Designing a nanobody against human ELP6

A lone histidine sits on a helix at this site on Elongator complex protein 6 (ELP6), beside strands that mix hydrophobic side chains with arginines.

The target sequence is: MFVELNNLLNTTPDRAEQGKLTLLCDAKTDGSFLVHHFLSFYLKANCKVCFVALIQSFSHYSIVGQKLGVSLTMARERGQLVFLEGLKSAVDVVFQAQKEPHPLQFLREANAGNLKPLFEFVREALKPVDSGEARWTYPVLLVDDLSVLLSLGMGAVAVLDFIHYCRATVCWELKGNMVVLVHDSGDAEDEENDILLNGLSHQSHLILRAEGLATGFCRDVHGQLRILWRRPSQPAVHRDQSFTYQYKIQDKSVSFFAKGMSPAVL

The starting nanobody is: QVQLVESGGGLVQAGGSLRLSCAASGLTFSRYAMAWFRRAPGKEREFVAAISRSGGYTFYTDSVKGRFTISRDHAKNTVSLQMNSLRPEDTAVYYCAAGESGFYLSTPSEYDYWGQGTRVTVSA

Computed backbone of the complex, before any changes:
């Protein structure tokens, strides 16, 4: 996890709020460092983690996780991490001679809108153990990334429904957390991306948006991070506040430079 | 030079209807989410309705759901707010806003450009 990001979010693994959806998005830049941050953060928080990785391999996350002070191999072996490797599984699911149930079976179906098997996988991975003593602090779902589902022919409404069912189970029933990544295509004619981004933003407690710089690239600044707090309850001081920072990604850390706080409502 | 110009405000009796319009110029309209905010006398500006840059997503504050409809016309570079079943509590100056980020629809700080406002008065 990145200590400087924890400072910006005023949180640590032992103090994180529960029952929340965090939306990660990027525009004209690669925001995947945010996924690595939250994966290592929740593993260090002793959470039960279900990670739906739709593009990158387990090896990819394991290499980066090592740099951030977590062993994904050990987390998986001890039952803390349930990892679904979408790309590796996609070949097996699509070319399977017999139709076995699979979380990703929507890849072989003519109707690509059915995400119920994936939801059932998440629910099973994160359901409480029947022992009298909790082994994990709380459940967490991470998805990297939901834009892949759109690219595979799912509609934005189907993806939003999937997230709603996950929120009802993981956030509301189990008091856990969710973190999802969506890419902003930057294409005004991409209605499905637009619907997905806006629909998720209104379900989210926290939004982290990594953006390319307006004036182009600088060797000492890799992008801009916008932090938006969305609050359902209303002390006016904390309602829908936005903060902007510039950042530089390094091998084991991310540095943030204050750009200023956007004014709250006026 | 970006300009947002509201029109269609006025005086109406409770239960009546008004249609607000906002003409946008000096921007690539399809790149902007559009919203209506309002400011009642003695109160802070509050969110009313928003429409995404594609028009595919709309969002309303709870007090106006089912009564107000936001729409946009890309050919005319306009956003409209159809206000039905008006109540005295809807009395305010209504502002049109435009934001390039395309989401965070209820947050005023995400909107880059603002109109001067049009007054709506709803009498009992």
């Amino acid at each position: 996890m990145f200590v400087e990001l924890n400072n910006l979010l005023n949180t640590t693994p032992d103090r994180a709020e529960q029952g929340k959806l965090t939306l990660l998005c990027d525009a004209k830049t690669d925001g995947s460092f945010l996924v690595h941050h939250f994966l290592s953060f929740y593993l260090k928080a002793n959470c039960k983690v279900c990670f739906v990785a739709l593009i990158q391999s387990f090896s990819h996350y394991s290499i980066v996780g090592q740099k951030l002070g977590v062993s994904l191999t050990m987390a998986r072996e001890r039952g803390q991490l349930v990892f679904l490797e979408g790309l590796k599984s996609a070949v097996d699911v699509v070319f399977q001679a017999q139709k076995e149930p699979h979380p990703l079976q929507f890849l072989r179906e003519a109707n690509a809108g059915n995400l119920k098997p994936l939801f059932e996988f998440v629910r099973e991975a994160l359901k409480p153990v029947d022992s009298g003593e909790a082994r994990w602090t709380y459940p967490v779902l991470l998805v990297d990334d939901l834009s892949v589902l759109l690219s595979l022919g799912m509609g934005a409404v189907a993806v939003l429904d999937f997230i709603h069912y996950c929120r009802a189970t993981v956030c509301w029933e189990l008091k856990g957390n969710m973190v999802v990544l969506v890419h902003d295509s930057g294409d005004a004619e991409d209605e499905e991306n637009d619907i997905l981004l806006n629909g998720l933003s209104h379900q989210s407690h926290l939004i982290l948006r990594a953006e390319g710089l307006a004036t182009g690239f600088c060797r000492d600044v890799h992008g801009q991070l916008r932090i938006l707090w969305r609050r359902p309850s209303q002390p006016a001081v904390h309602r829908d506040q936005s903060f902007t920072y510039q950042y530089k990604i390094q091998d084991k850390s991310v540095s943030f430079f204050a750009k200023g706080m956007s004014p709250a409502v006026l | 030079q970006v300009q947002l110009v509201e029109s269609g405000g006025g005086l109406v009796q409770a239960g009546g209807s008004l249609r607000l319009s906002c003409a946008a110029s000096g921007l690539t309209f399809s790149r902007y989410a559009m919203a209506w905010f309002r400011r009642a006398p003695g109160k802070e500006r509050e969110f009313v309705a928003a429409i995404s840059r594609s028009g595919g997503y709309t969002f309303y504050t709870d007090s106006v759901k089912g009564r107000f409809t936001i729409s946009r016309d890309h050919a005319k570079n306009t956003v409209s707010l159809q206000m039905n079943s008006l109540r005295p509590e809807d009395t305010a100056v209504y502002y049109c806003a435009a934001g390039e980020s395309g989401f965070y629809l209820s947050t005023p700080s995400e909107y880059d450009y603002w109109g001067q406002g049009t007054r709506v008065t709803v009498s009992a």

The structures and binding effects described here are all computed, with nothing measured. Numbering is sequential along each chain, without an antibody scheme. Every substitution is made in the binder, on the running best, and the starting design has no reliably modelled position on ELP6.

Q: What does S to R at position 30, in CDR1, do?

A: The mutant ranks about level with the start, which is retained. Neither serine nor the longer, positive arginine yields a dependable pose, so there are no contacts to compare.

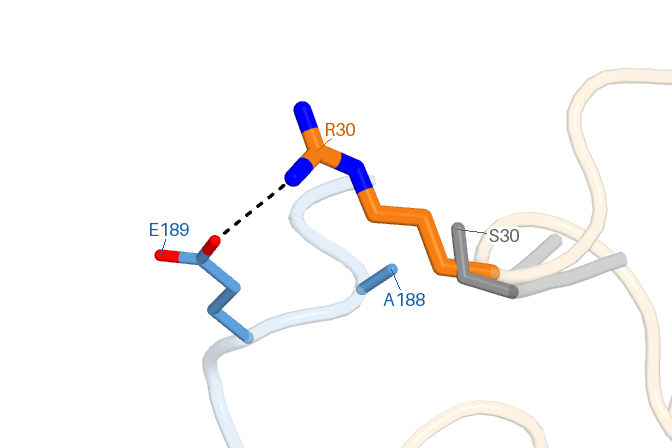
S to R at position 30 near target A188 and E189, with the old side chain gray, the new one orange and target residues blue. Here and below, any dashes link polar atoms that lie close in one sampled model; the description keeps to bonds found in a majority of the models.

Q: What about G to D at position 99, S to T at position 101 and S to T at position 106, all in CDR3?

A: Predicted binding is essentially unchanged. An added carboxylate and two methyl groups leave the binder's placement uncertain, and the start remains the running best.

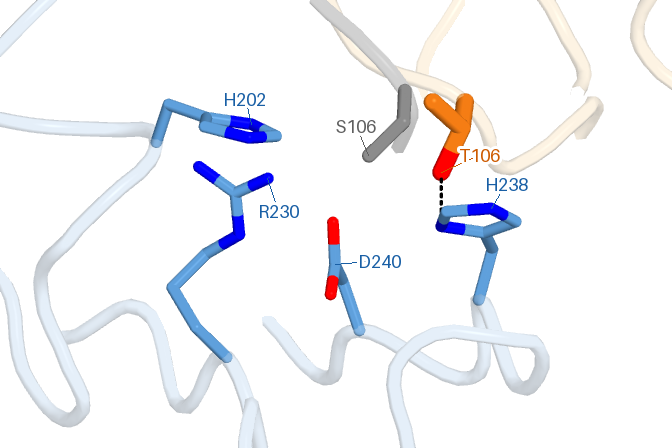
S to T at position 106, with target H202, R230 and D240.

Q: How does G to D at position 99 fare alone?

A: It is predicted to stabilize the complex and is carried forward. A credible pose appears, although D99 makes no consistent target contact that would explain it. Replacing flexible glycine may restrain CDR3, a benefit the accompanying threonines perhaps masked before.

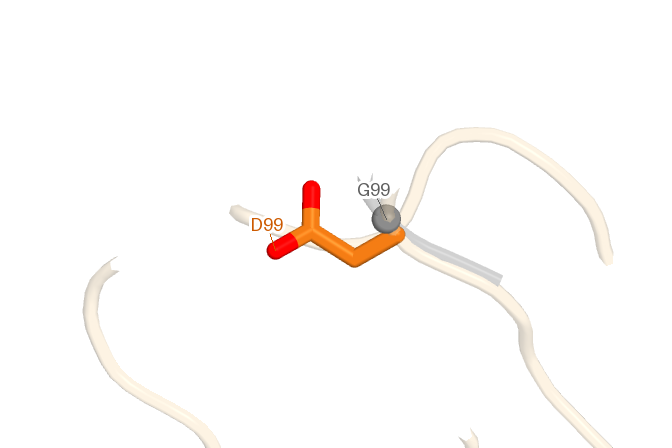
G to D at position 99, with no target residue near enough to draw.

Q: Suppose CDR3 takes F to Y at position 103, L to M at position 105, S to T at position 106 and E to D at position 110?

A: This mutant probably ranks lower and is set aside. In the running best, binder F103 lies against target C25, I207 and R209, and binder L105 against target H202. Binder E110 forms a salt bridge with target R226 and a hydrogen bond with target S242. The mutant cannot be placed reliably, perhaps because of the added hydroxyl or the shorter acid.

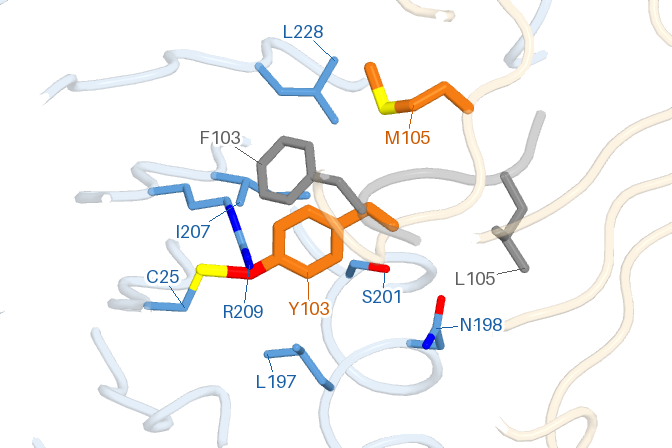
F to Y at position 103 and L to M at position 105, with target C25, I207, R209 and L228.

Q: What follows from Y to N at position 104, E to L at position 110 and Y to M at position 111, again in CDR3?

A: Together they are predicted to impair binding, so none is kept. Binder Y104 had only grazed target H202 and R230, and binder Y111 had no lasting contact. Leucine cannot reproduce the polar bonds of binder E110, which may be why the pose becomes uncertain, though losing two aromatic rings could also unsettle the loop.

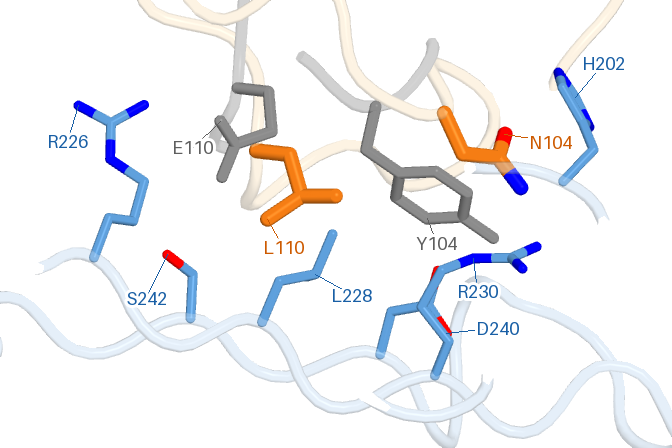
Y to N at position 104 and E to L at position 110, with target H202, R226, R230 and S242.

Q: What happens with L to F at position 27, in CDR1, and L to M at position 105?

A: The ranking hardly moves, and the running best stands. Position 27 has no steady contact either way. Methionine meets target L228 where leucine met target H202. Elsewhere, new packing on target L197 and a hydrogen bond to the target D240 backbone may be offset by lost salt bridges to target R226 and R239.

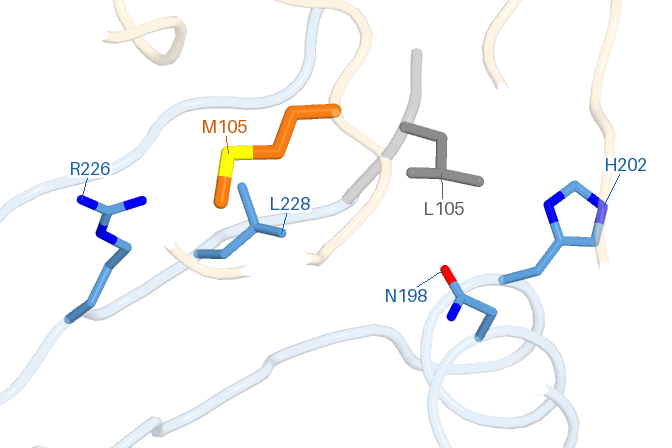
L to M at position 105, with target H202 and L228.

Q: And E to T at position 100, L to M at position 105 and S to T at position 106, within CDR3?

A: This combination is predicted to boost binding and becomes the running best. Binder M105 again rests on target L228, and binder T106 makes a hydrogen bond to target D240 that serine lacked. The binder G102 backbone now bonds to target N198, while binder Y104 presses against target H202 and hydrogen bonds to it. Position 100 holds no steady contact before or after. The loop seems better seated, but no single substitution can take the credit.

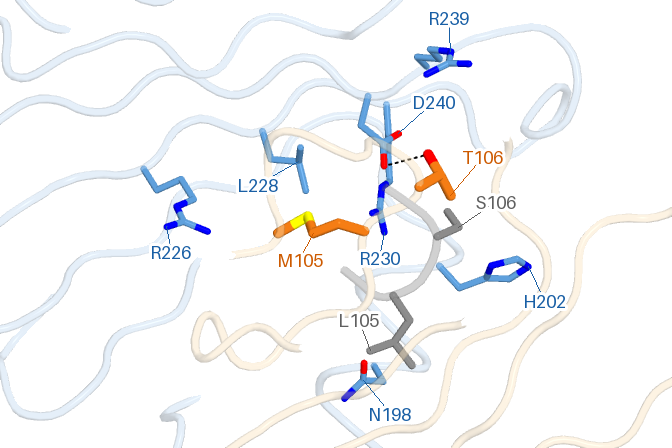
L to M at position 105 and S to T at position 106, with target N198, H202, L228 and D240.

Q: How does CDR1 respond to L to F at position 27 with S to R at position 30?

A: Predicted binding stays about the same, and neither is adopted. Arginine lies against target A188, which serine only brushed, while position 27 still finds no partner. Binder F103 gains contact with target L228, but binder E44 loses its salt bridge to target R239, possibly an even trade.

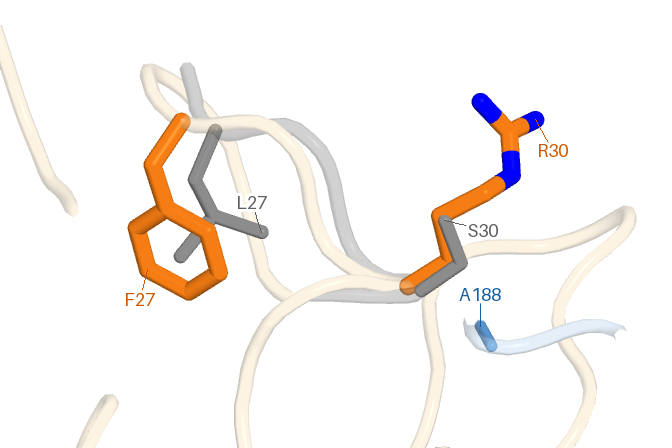
S to R at position 30 and L to F at position 27, with target A188.

Q: What if S to R at position 30 comes with T to S at position 107, in CDR3?

A: The mutant ranks higher, and both substitutions carry forward. Binder R30 again meets target A188, and binder F103 reaches target L228. Binder S107 keeps threonine's hydrogen bond to the target D240 backbone, but nestles against that residue instead of target A264. Shedding a methyl group may allow a closer fit, though this substitution is not tested alone.

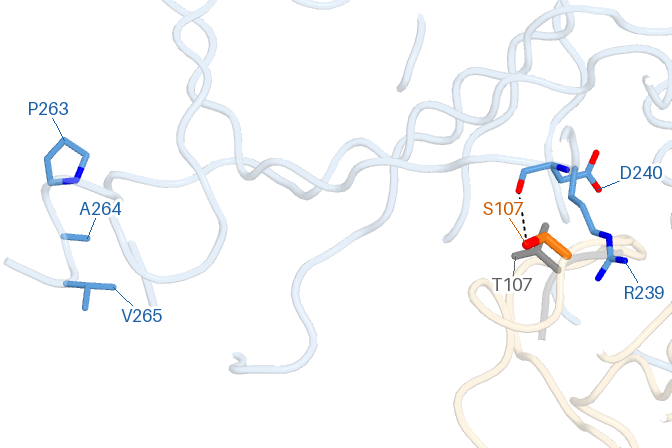
T to S at position 107, with target D240 and A264.

Q: What comes of R to S at position 30 together with S to D at position 109, in CDR3?

A: There is little predicted difference, so the running best is unchanged. Contact with target A188 fades, a few CDR3 contacts shift, and aspartate engages the target no more than serine did. The arginine at position 30 therefore looks dispensable.

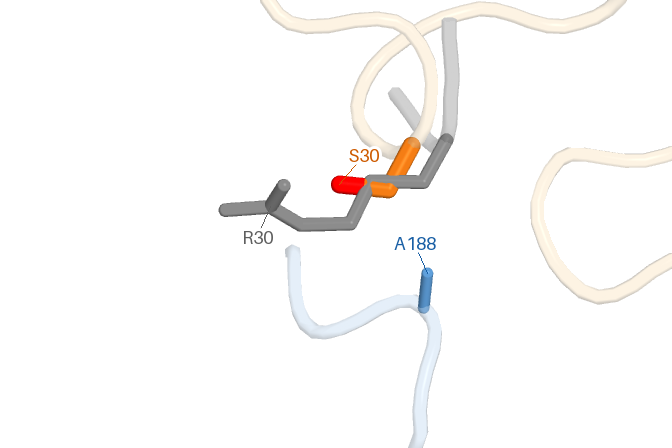
R to S at position 30, with target A188.

Q: How about F to H at position 59, in CDR2, with F to Y at position 103?

A: The pair is predicted to destabilize the complex greatly and is dropped. Binder F59 had leaned on target H202, while binder F103 sat among target N198, S201, I207, R209 and L228. Both rings become more polar, which may spoil that packing, and no trustworthy pose remains.

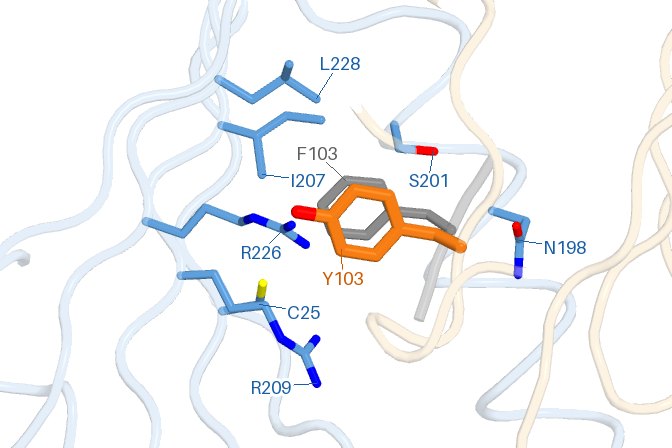
F to Y at position 103, with target N198, S201, I207, R209 and L228.

Q: What is the effect of R to N at position 53, in CDR2, and Y to M at position 104?

A: This mutant ranks far lower and is discarded. Binder R53 had formed salt bridges with target D184 and D194, despite the nearby positive charge of target R209. Binder Y104 had packed against target H202 and R230, hydrogen bonding to the histidine. Asparagine lacks the charge, and methionine the ring and hydroxyl, so either could account for the loss of a defined pose.

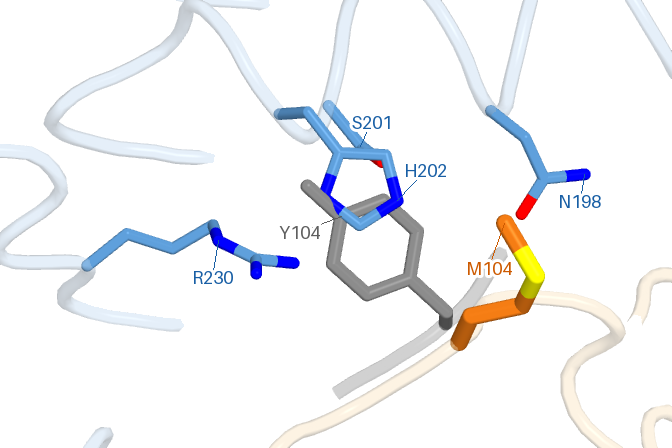
Y to M at position 104, with target N198, H202 and R230.

Q: What does F to Y at position 103 do by itself?

A: It is predicted to diminish binding sharply, so phenylalanine stays. One hydroxyl is enough to leave the binder without a reliable placement. The pocket around target I207 and L228 probably has no room for it, or buries it without a hydrogen bond partner. This fits both earlier mutants carrying this tyrosine, and leaves their other substitutions unjudged.

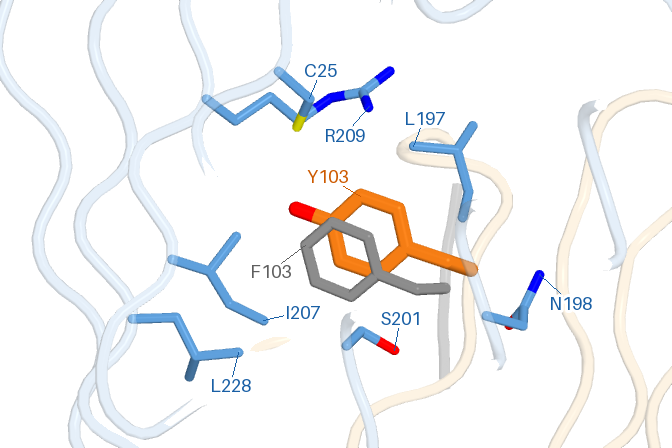
F to Y at position 103, with target C25, L197, I207 and L228.

Q: How does S to E at position 109 compare?

A: It ranks about the same and is not kept. Glutamate forms a salt bridge with target R239, which neither serine nor the shorter aspartate made. Meanwhile binder S107 loses its packing against target D240, and binder E110 its bond to the target S242 backbone, so the changes may cancel.

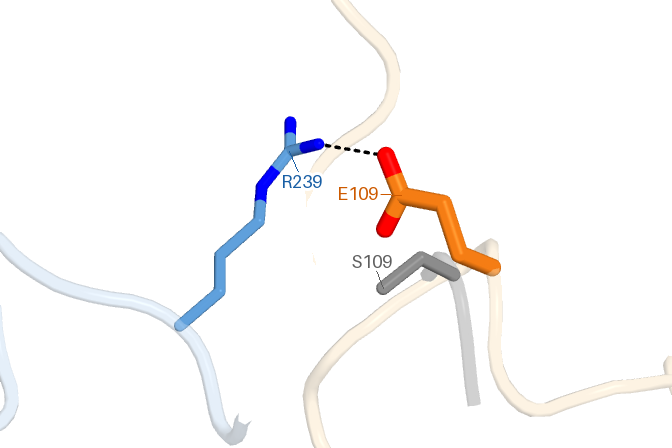
S to E at position 109, with target R239.

The overall best design ranks far higher than the start, with moderate confidence in its predicted interface. It carries R30, D99, T100, M105, T106 and S107 in place of the original residues.

Its sequence is: QVQLVESGGGLVQAGGSLRLSCAASGLTFRRYAMAWFRRAPGKEREFVAAISRSGGYTFYTDSVKGRFTISRDHAKNTVSLQMNSLRPEDTAVYYCAADTSGFYMTSPSEYDYWGQGTRVTVSA

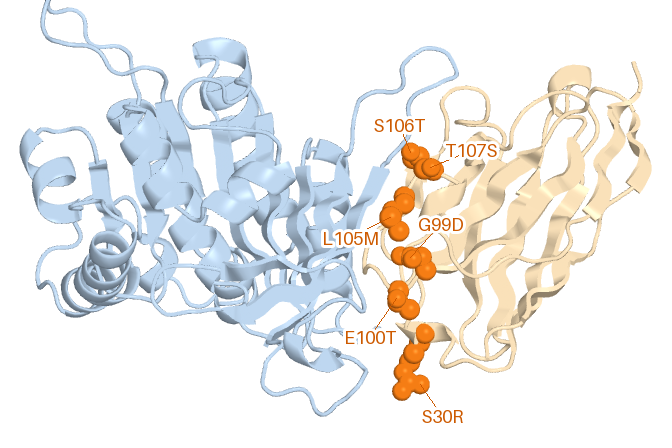
The whole final complex, with the target pale blue, the binder pale orange and side chains that differ from the start as orange spheres.

The predictions favor a binder whose CDR3 sets phenylalanine at position 103 between the target's helix and strands, tyrosine at 104 against target H202, and methionine at 105 on target L228. Small hydroxyl side chains at 106 and 107 suit target D240, and glutamate at 110 bonds to target S242. Aspartate is preferred to glycine at 99, and in the final model it pairs with target R226. In CDR2, arginine at 53 meets target D184 and D194, serines at 52 and 54 also bond to target D194, and aromatic rings at 57 and 59 cover the helix.

The clearest thing to avoid is tyrosine at binder position 103. Replacing binder R53, Y104 or E110 also looks risky, although that evidence comes only from combined substitutions. Phenylalanine at 27 and an acid at 109 bring no evident predicted gain.